# Nanobody mutations against a cyanobacterial DUF3148 protein

A loop leucine, ringed by nanobody side chains in the starting model, marks this site on a DUF3148 domain-containing protein from Cyanobacteriota. All structures and outcomes here reflect how a model pictures the interface, and none comes from an experiment.

Target sequence: MDDLPVEVYLQPKEFLGKLKLVETPQPGQTLELEGRPYLILERRHCYHLKRGKYRLWRTVVQVQPAGDAMRWGDRWVVGDPQCAFNALSPLLRCALHPEGPCPGCPDRQPRTDRR

Starting nanobody: QVQLQESGGGLVQAGGSLRLSCAASGSIFSILYMGWYRQAPGKEREFVAGIFGDGRTVYADSVKGRFTISRDNAKNTVYLQMNSLKPEDTAVYYCAVAALTPGGGGSPSFSVFDYWGQGTQVTVSS

This is the structural model for those sequences.
């Protein structure tokens, strides 16, 4: 089993659960727990000294809910990622209407590039 | 907890230029977005230009090609270079931020447009 066990806490110290992840979690990434997206705010690695070598034994992430973010490519995004004003972010929807909605938005403009 | 200070407004003739600045200070872990908005008398506040944390910029159609937004990350400061100004650009210009800031107990919390500056007046004469 190659997965990294990760303990997940909602700040300040509410334990939400454990995950096994293929890659090391990084602040700013989104993880999914029980079908809901969360933003990683902090990550701590805990090591212990064993036989003269430090070994990773515990990884803890602090998260907050990512709201209505949906998967888009390799990231989580709230709102319409094809809109030029979309922040491409799990936290901020867009520059104009943080609360949305995106369907029927009179200010929507198509994104023509992919950054 | 976050303070925004706009500056750089004034009176200018049509065709002229102004450069606005907005400095963010206070308890800030990171800024995800800074943007400029304006409000003319009797009108609703409207979006002008914004810059996201990854450097992407967006502009309202009415200012594209004339206005340029930029950011100095070391100073948490955003700038709006306004060229070829027109009388219809006359408004109070405000900056706003979306940021991670300390919440209850000091833990990171996301704030979206909870903090605005006092505004700076731009007046463009014919």

Numbering runs sequentially along each chain, without an antibody scheme. The leucine is the target's L92, with F85, A87, L91, A95, L96 and P98 extending the nonpolar surface and strand residue L41 off to one side. Each round mutates the parent, meaning the best nanobody so far, and is judged against it.

## Round 1: Y33V+S107D

Y33V+S107D is predicted to be damaging. In the parent, Y33 of CDR1 lies against the target's L92 and A95, and S107 of CDR3 meets its Q11. The mutant has no reliable pose. Valine may be too short to replace the ring, though the added charge could also contribute.

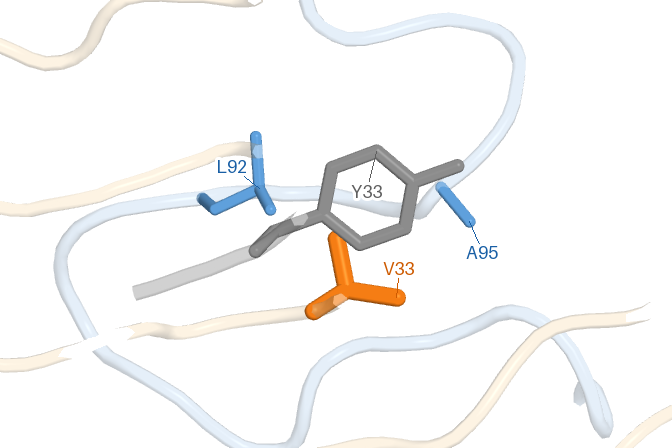
Y33V beside target L92 and A95, with the old side chain gray, the new one orange and target residues blue. Here and below, any dashes link polar atoms that lie close in one sampled model; the text goes by what most predictions agree on, which may be fewer bonds.

## Round 2: P108D+F113V

The model predicts that P108D+F113V is tolerated, and the parent stays. In CDR3, D108 only grazes the target's L41, where proline packed, and V113 gives up the ring's contacts with target A95 and P98. Binder F29 settles onto target P27, G28 and L41, perhaps compensating.

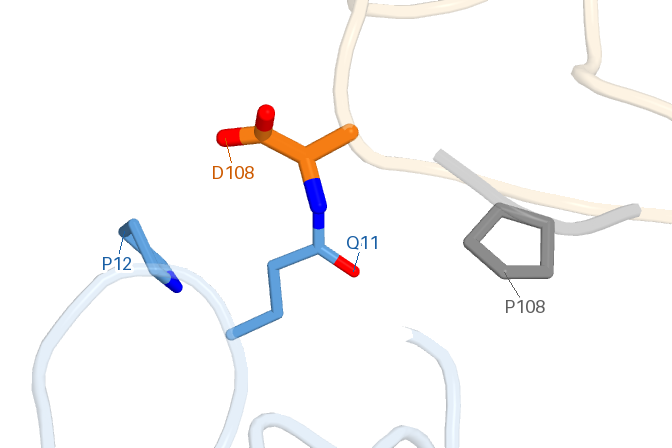
P108D near target Q11 and P12, with the old binder laid onto the new pose.

## Round 3: V58P+F113K

Little changes with V58P+F113K, which is predicted to be tolerated but is not kept. Proline in CDR2 loses valine's packing on target F85, and K113 finds no steady partner. Binder F29 again gains contacts. The ring of binder F113 looks dispensable, having now been replaced by both a small and a charged residue.

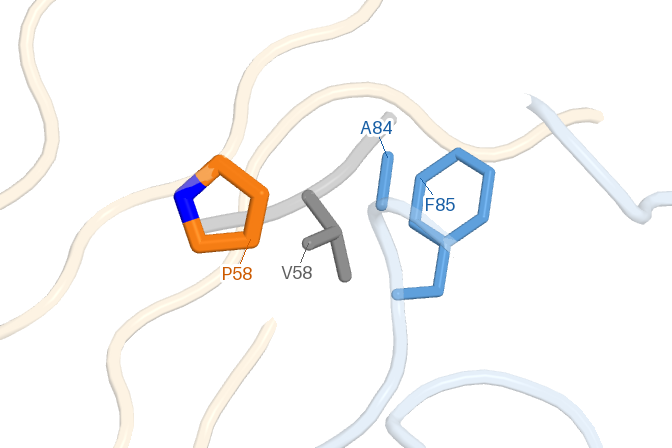
V58P beside target A84 and F85.

## Round 4: Y33N+V112D

Y33N+V112D is predicted to be severely damaging. The parent's Y33 covers target L92 and A95, while V112 in CDR3 covers target L92 and P98. No convincing pose remains, plausibly because an amide and a carboxylate are costly to bury against these nonpolar residues.

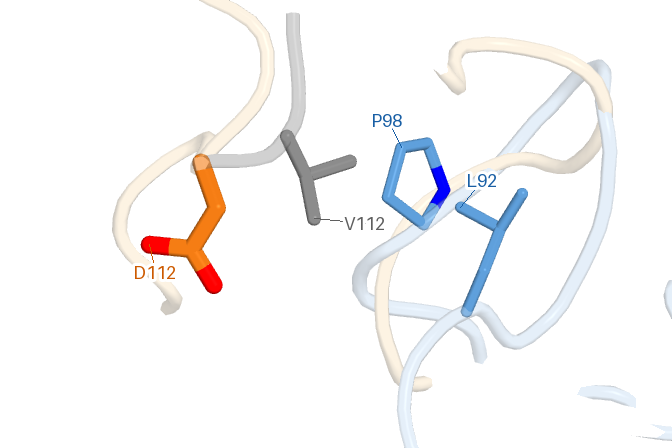
V112D near target L92 and P98, with the variant laid onto the earlier design's pose.

## Round 5: V58I+L100N

Predicted to be tolerated, V58I+L100N leaves the parent in place. Isoleucine preserves valine's contact with target F85. L100 in CDR3 only brushes target L41 and L91, so a polar asparagine there probably has little packing to lose.

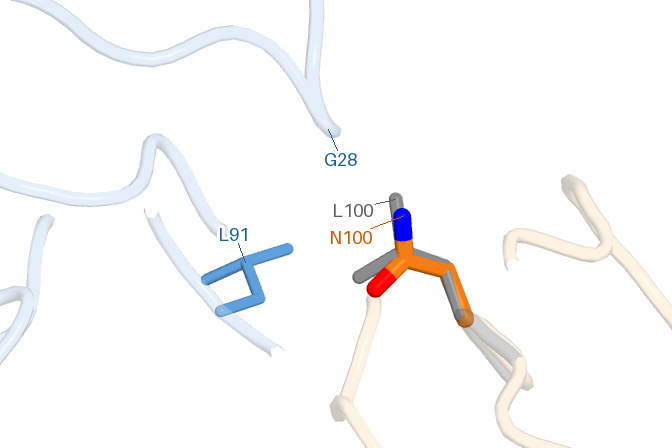
L100N near target G28 and L91, with the old binder laid onto the new pose.

## Round 6: S109T+D114T

S109T+D114T is predicted to be advantageous and becomes the parent. In CDR3, T109 skims target Q64 as serine did, and T114 grazes target P98, where aspartate had no steady contact. These touches do not explain the gain. The effect may be indirect: binder L32, F52 and F110 pick up target L92, A95 and L41 respectively, while some other packing is lost.

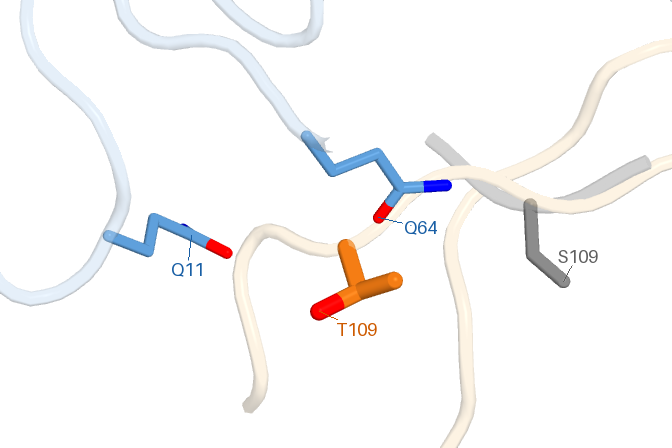
S109T near target Q11 and Q64, with the old binder laid onto the new pose.

## Round 7: L32I+L100I

The prediction for L32I+L100I is damaging. In CDR1, I32 keeps target L91 but trades L92 for G28, and the previously unengaged position 100 reaches target P27 and L41. The pose shifts, taking binder Y33 and F52 off target A95. The new peripheral contacts seem a poor exchange for central ones.

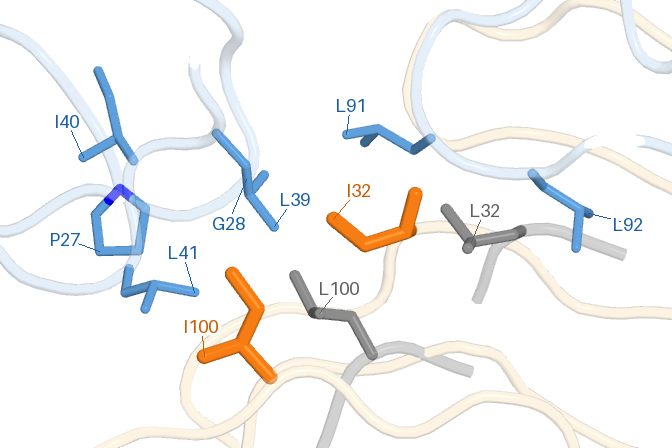
L32I+L100I among target P27, G28, L41, L91 and L92.

## Round 8: L32I+T109S

L32I+T109S is also predicted to be damaging. I32 retains leucine's contacts with target L91 and L92, and the restored S109 still skims target Q64, so the contacts offer no explanation. Isoleucine's branch near the backbone may fit poorly, but undoing S109T could matter too.

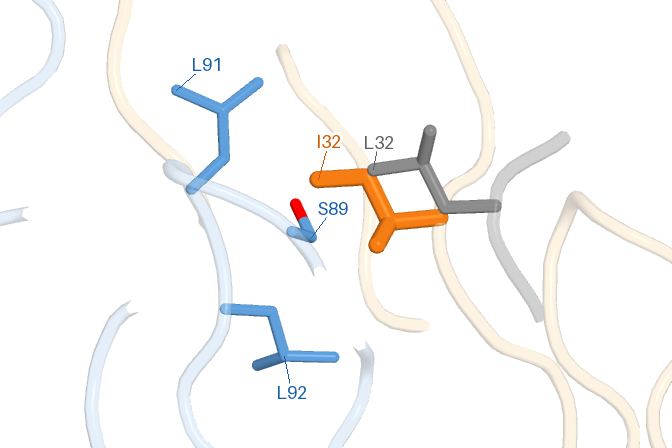
L32I beside target S89, L91 and L92.

## Round 9: R56Y+F110M

R56Y+F110M comes out level with the parent, predicted to be tolerated, and is not carried forward. R56 in CDR2 hydrogen-bonds to the backbone of target N86 and A87 but sits near the like-charged target R111. Tyrosine instead hydrogen-bonds to R111 and packs against target R115, which gains a salt bridge to binder D54. M110 keeps phenylalanine's contact with target L41 and adds a backbone hydrogen bond to target Q64.

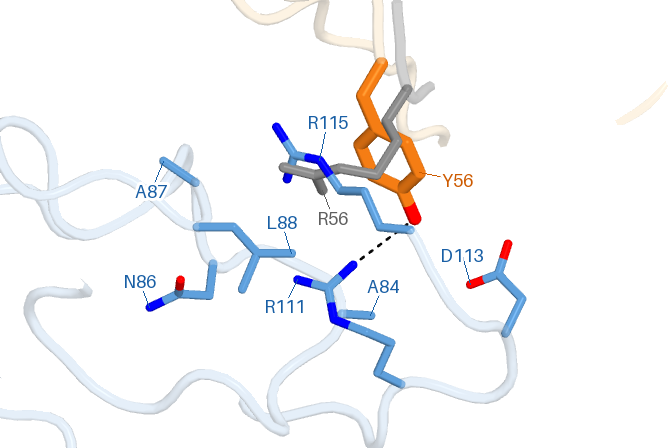
R56Y among target N86, A87, R111, D113 and R115.

## Round 10: R56Y+A98H

R56Y+A98H is predicted to be advantageous, and both mutations enter the parent. Y56 gives up arginine's backbone bonds to hydrogen-bond with target D113 and lie against R115, which again pairs with binder D54. In CDR3, A98 touched only target L92. Histidine also reaches target A95 and P98 and hydrogen-bonds to the A95 backbone. Given round 9, this fuller fit is a likely source of the gain, although A98H is not tested alone.

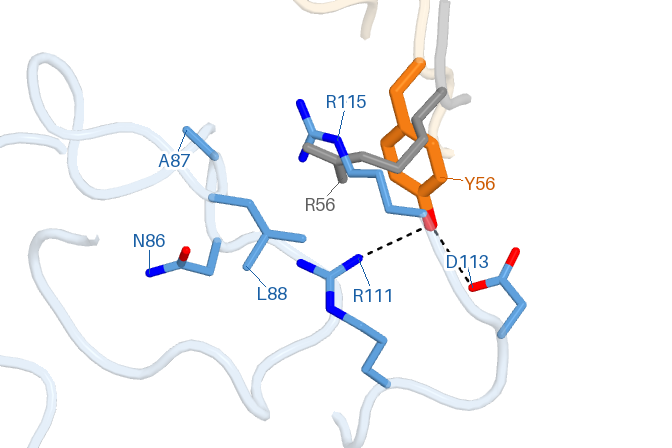
R56Y among target N86, A87, R111, D113 and R115.

## Round 11: Y33F+F52N

Together, Y33F+F52N are predicted to be damaging. F33 keeps target A95 and adds L92. In CDR2, F52 spanned target A87, L92, A95 and R115, whereas asparagine offers just a hydrogen bond to the A87 backbone. Binder H98 also loses its bond to target A95. The missing nonpolar cover at position 52 is the likelier cause.

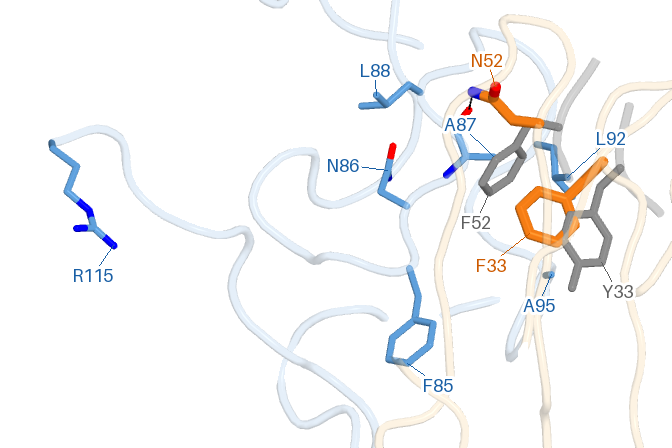
Y33F+F52N around target A87, L92, A95 and R115.

## Round 12: Y33F+Y56M

Y33F+Y56M is predicted to be tolerated, with no gain to carry forward. F33 sits on target A95 as tyrosine did, suggesting that the hydroxyl is optional. M56 leaves target D113 and R115 for A87. Binder D54 loses its salt bridge and binder Y37 its bond to the target's A95 backbone, so neither link appears essential.

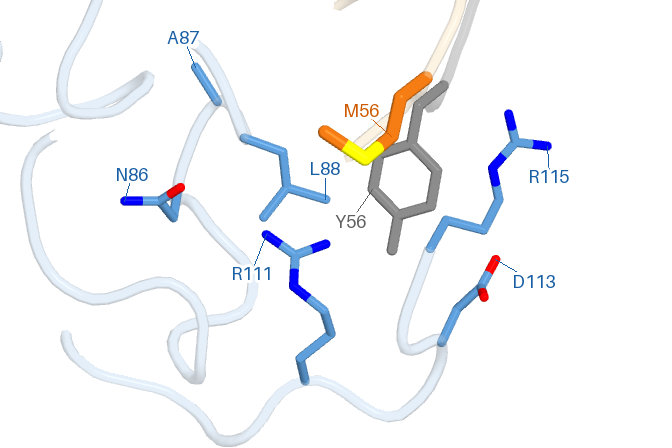
Y56M near target A87, D113 and R115.

## Round 13: Y56R+H98R

For Y56R+H98R, the predicted effect is damaging. R56 regains its bonds to the backbone of target N86 and A87, but returns a positive charge near target R111, and binder D54's salt bridge disappears. R98 keeps histidine's backbone hydrogen bond to target A95 without packing on that residue. Charge repulsion, a poorer fit among nonpolar residues, or both may be responsible.

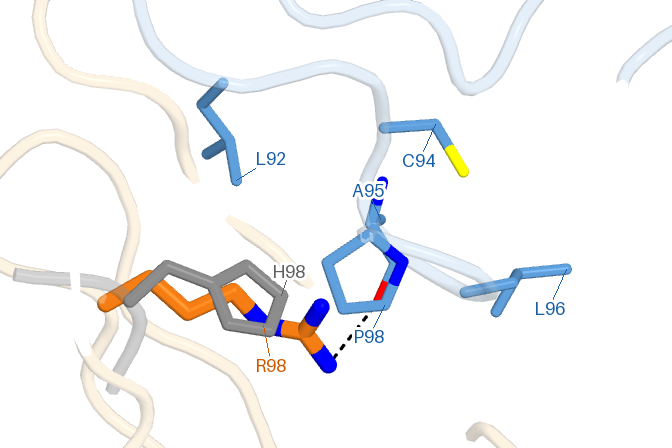
H98R beside target L92, A95 and P98.

## Round 14: L32V+F52L

L32V+F52L is predicted to be heavily damaging. The parent's L32 rests on target L91 and L92, and its F52 covers the patch around target L92 and A95. The mutant yields no dependable pose. Both replacements are nonpolar but smaller, which suggests that size and shape matter as well as hydrophobicity.

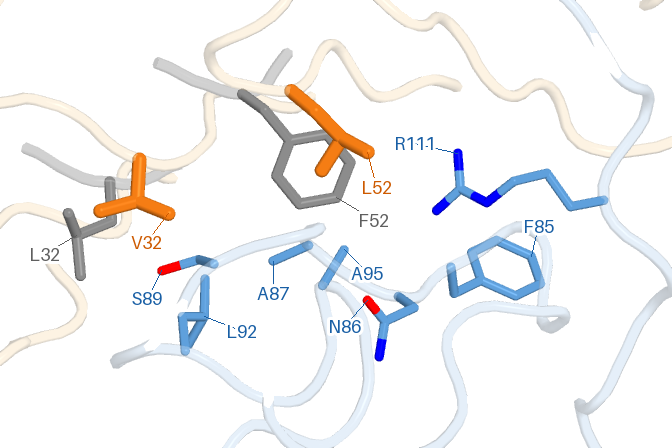
L32V+F52L around target A87, L92 and A95.

## Round 15: F110G+V112S

The model finds no trustworthy pose for F110G+V112S, predicting the pair to be severely damaging. Glycine removes the ring that lies on target L41 and may loosen CDR3, whose backbone bonds to target Q64 here. Serine puts a hydroxyl where V112 lightly touches target L91 and L92. Their separate effects are unknown.

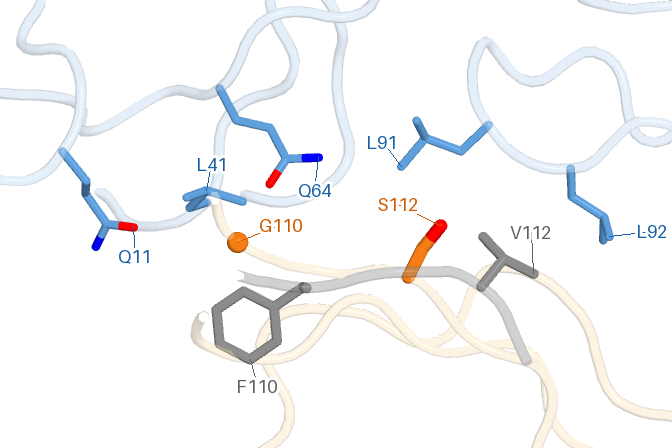
F110G+V112S near target L41, Q64, L91 and L92.

## Round 16: V58I+V112L

V58I+V112L is predicted to be advantageous and gives a new parent. I58 stays on target F85, while L112 packs against target L92, which valine had only been brushing. Since V58I brought no evident gain in round 5, leucine's longer reach is the more plausible explanation, though the backgrounds differ.

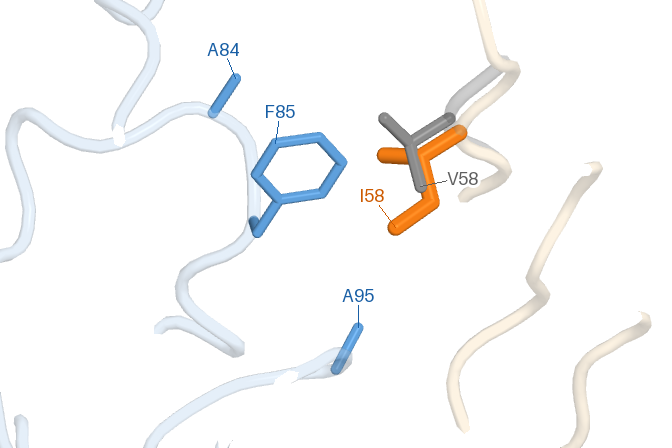
V58I beside target A84, F85 and A95.

## Round 17: Y33V+F52I

Severely damaging is the prediction for Y33V+F52I. The parent's two rings meet at target A95, with F52 extending over target A87 and L92. With both replaced, no credible pose emerges. Shorter, branched side chains probably cannot cover the same surface.

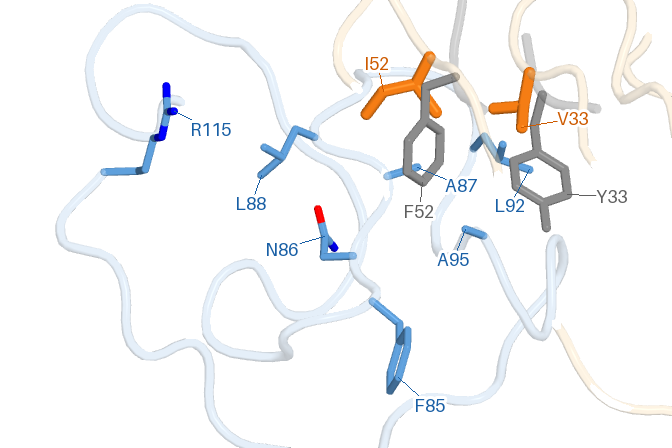
Y33V+F52I around target A87, L92 and A95.

## Round 18: F29N+D54G

F29N+D54G is predicted to be strongly damaging. F29 in CDR1 lies across target G28, L39 and L41, whereas asparagine merely grazes target P27 and G28. Glycine in CDR2 removes the salt bridge to target R115. Losing that bridge was tolerated in round 12, which points toward the lost ring, although glycine could also unsettle its loop.

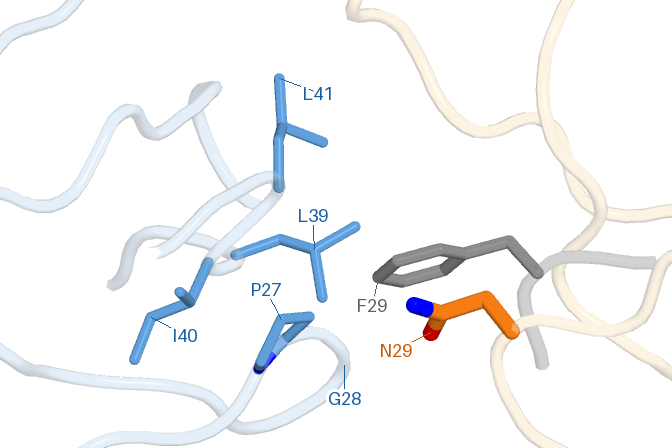
F29N beside target P27, G28, L39 and L41.

## The resulting design

The best design is the round 16 parent, carrying R56Y+V58I+A98H+S109T+V112L+D114T. It is predicted to be far better than the start, with a confidently modelled interface.

Final nanobody: QVQLQESGGGLVQAGGSLRLSCAASGSIFSILYMGWYRQAPGKEREFVAGIFGDGYTIYADSVKGRFTISRDNAKNTVYLQMNSLKPEDTAVYYCAVHALTPGGGGSPTFSLFTYWGQGTQVTVSS

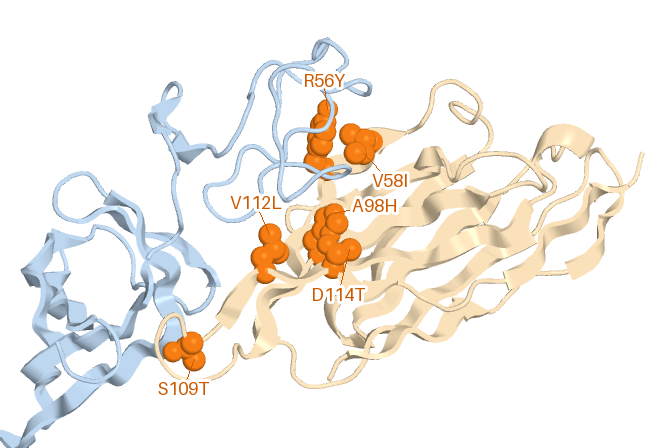
The final complex, with the target pale blue, the binder pale orange and side chains that differ from the start as orange spheres.

## What this target wants

The predictions favor close nonpolar cover of the target's L92 and A95. On the binder, that means leucine at 32 and 112, tyrosine or phenylalanine at 33, phenylalanine at 52, and histidine at 98, which both packs and bonds to the A95 backbone. Binder F47 and I58 cover target F85, and framework Y37 meets target A95 and L96.

On the strands around target L41, the models favor bulky nonpolar side chains at binder positions 29 and 110. Near target R111 and R115, they lean toward a neutral residue at binder 56, with D54 supplying an apparently optional salt bridge. Threonines at binder 109 and 114 are favored as a pair, for unclear reasons.

Because every mutation comes with a partner, these preferences are inferences. The predictions argue against shrinking the rings at binder 29, 33 and 52, using valine or isoleucine at 32, making 112 polar, putting glycine at 110, or placing arginines at 56 and 98 together.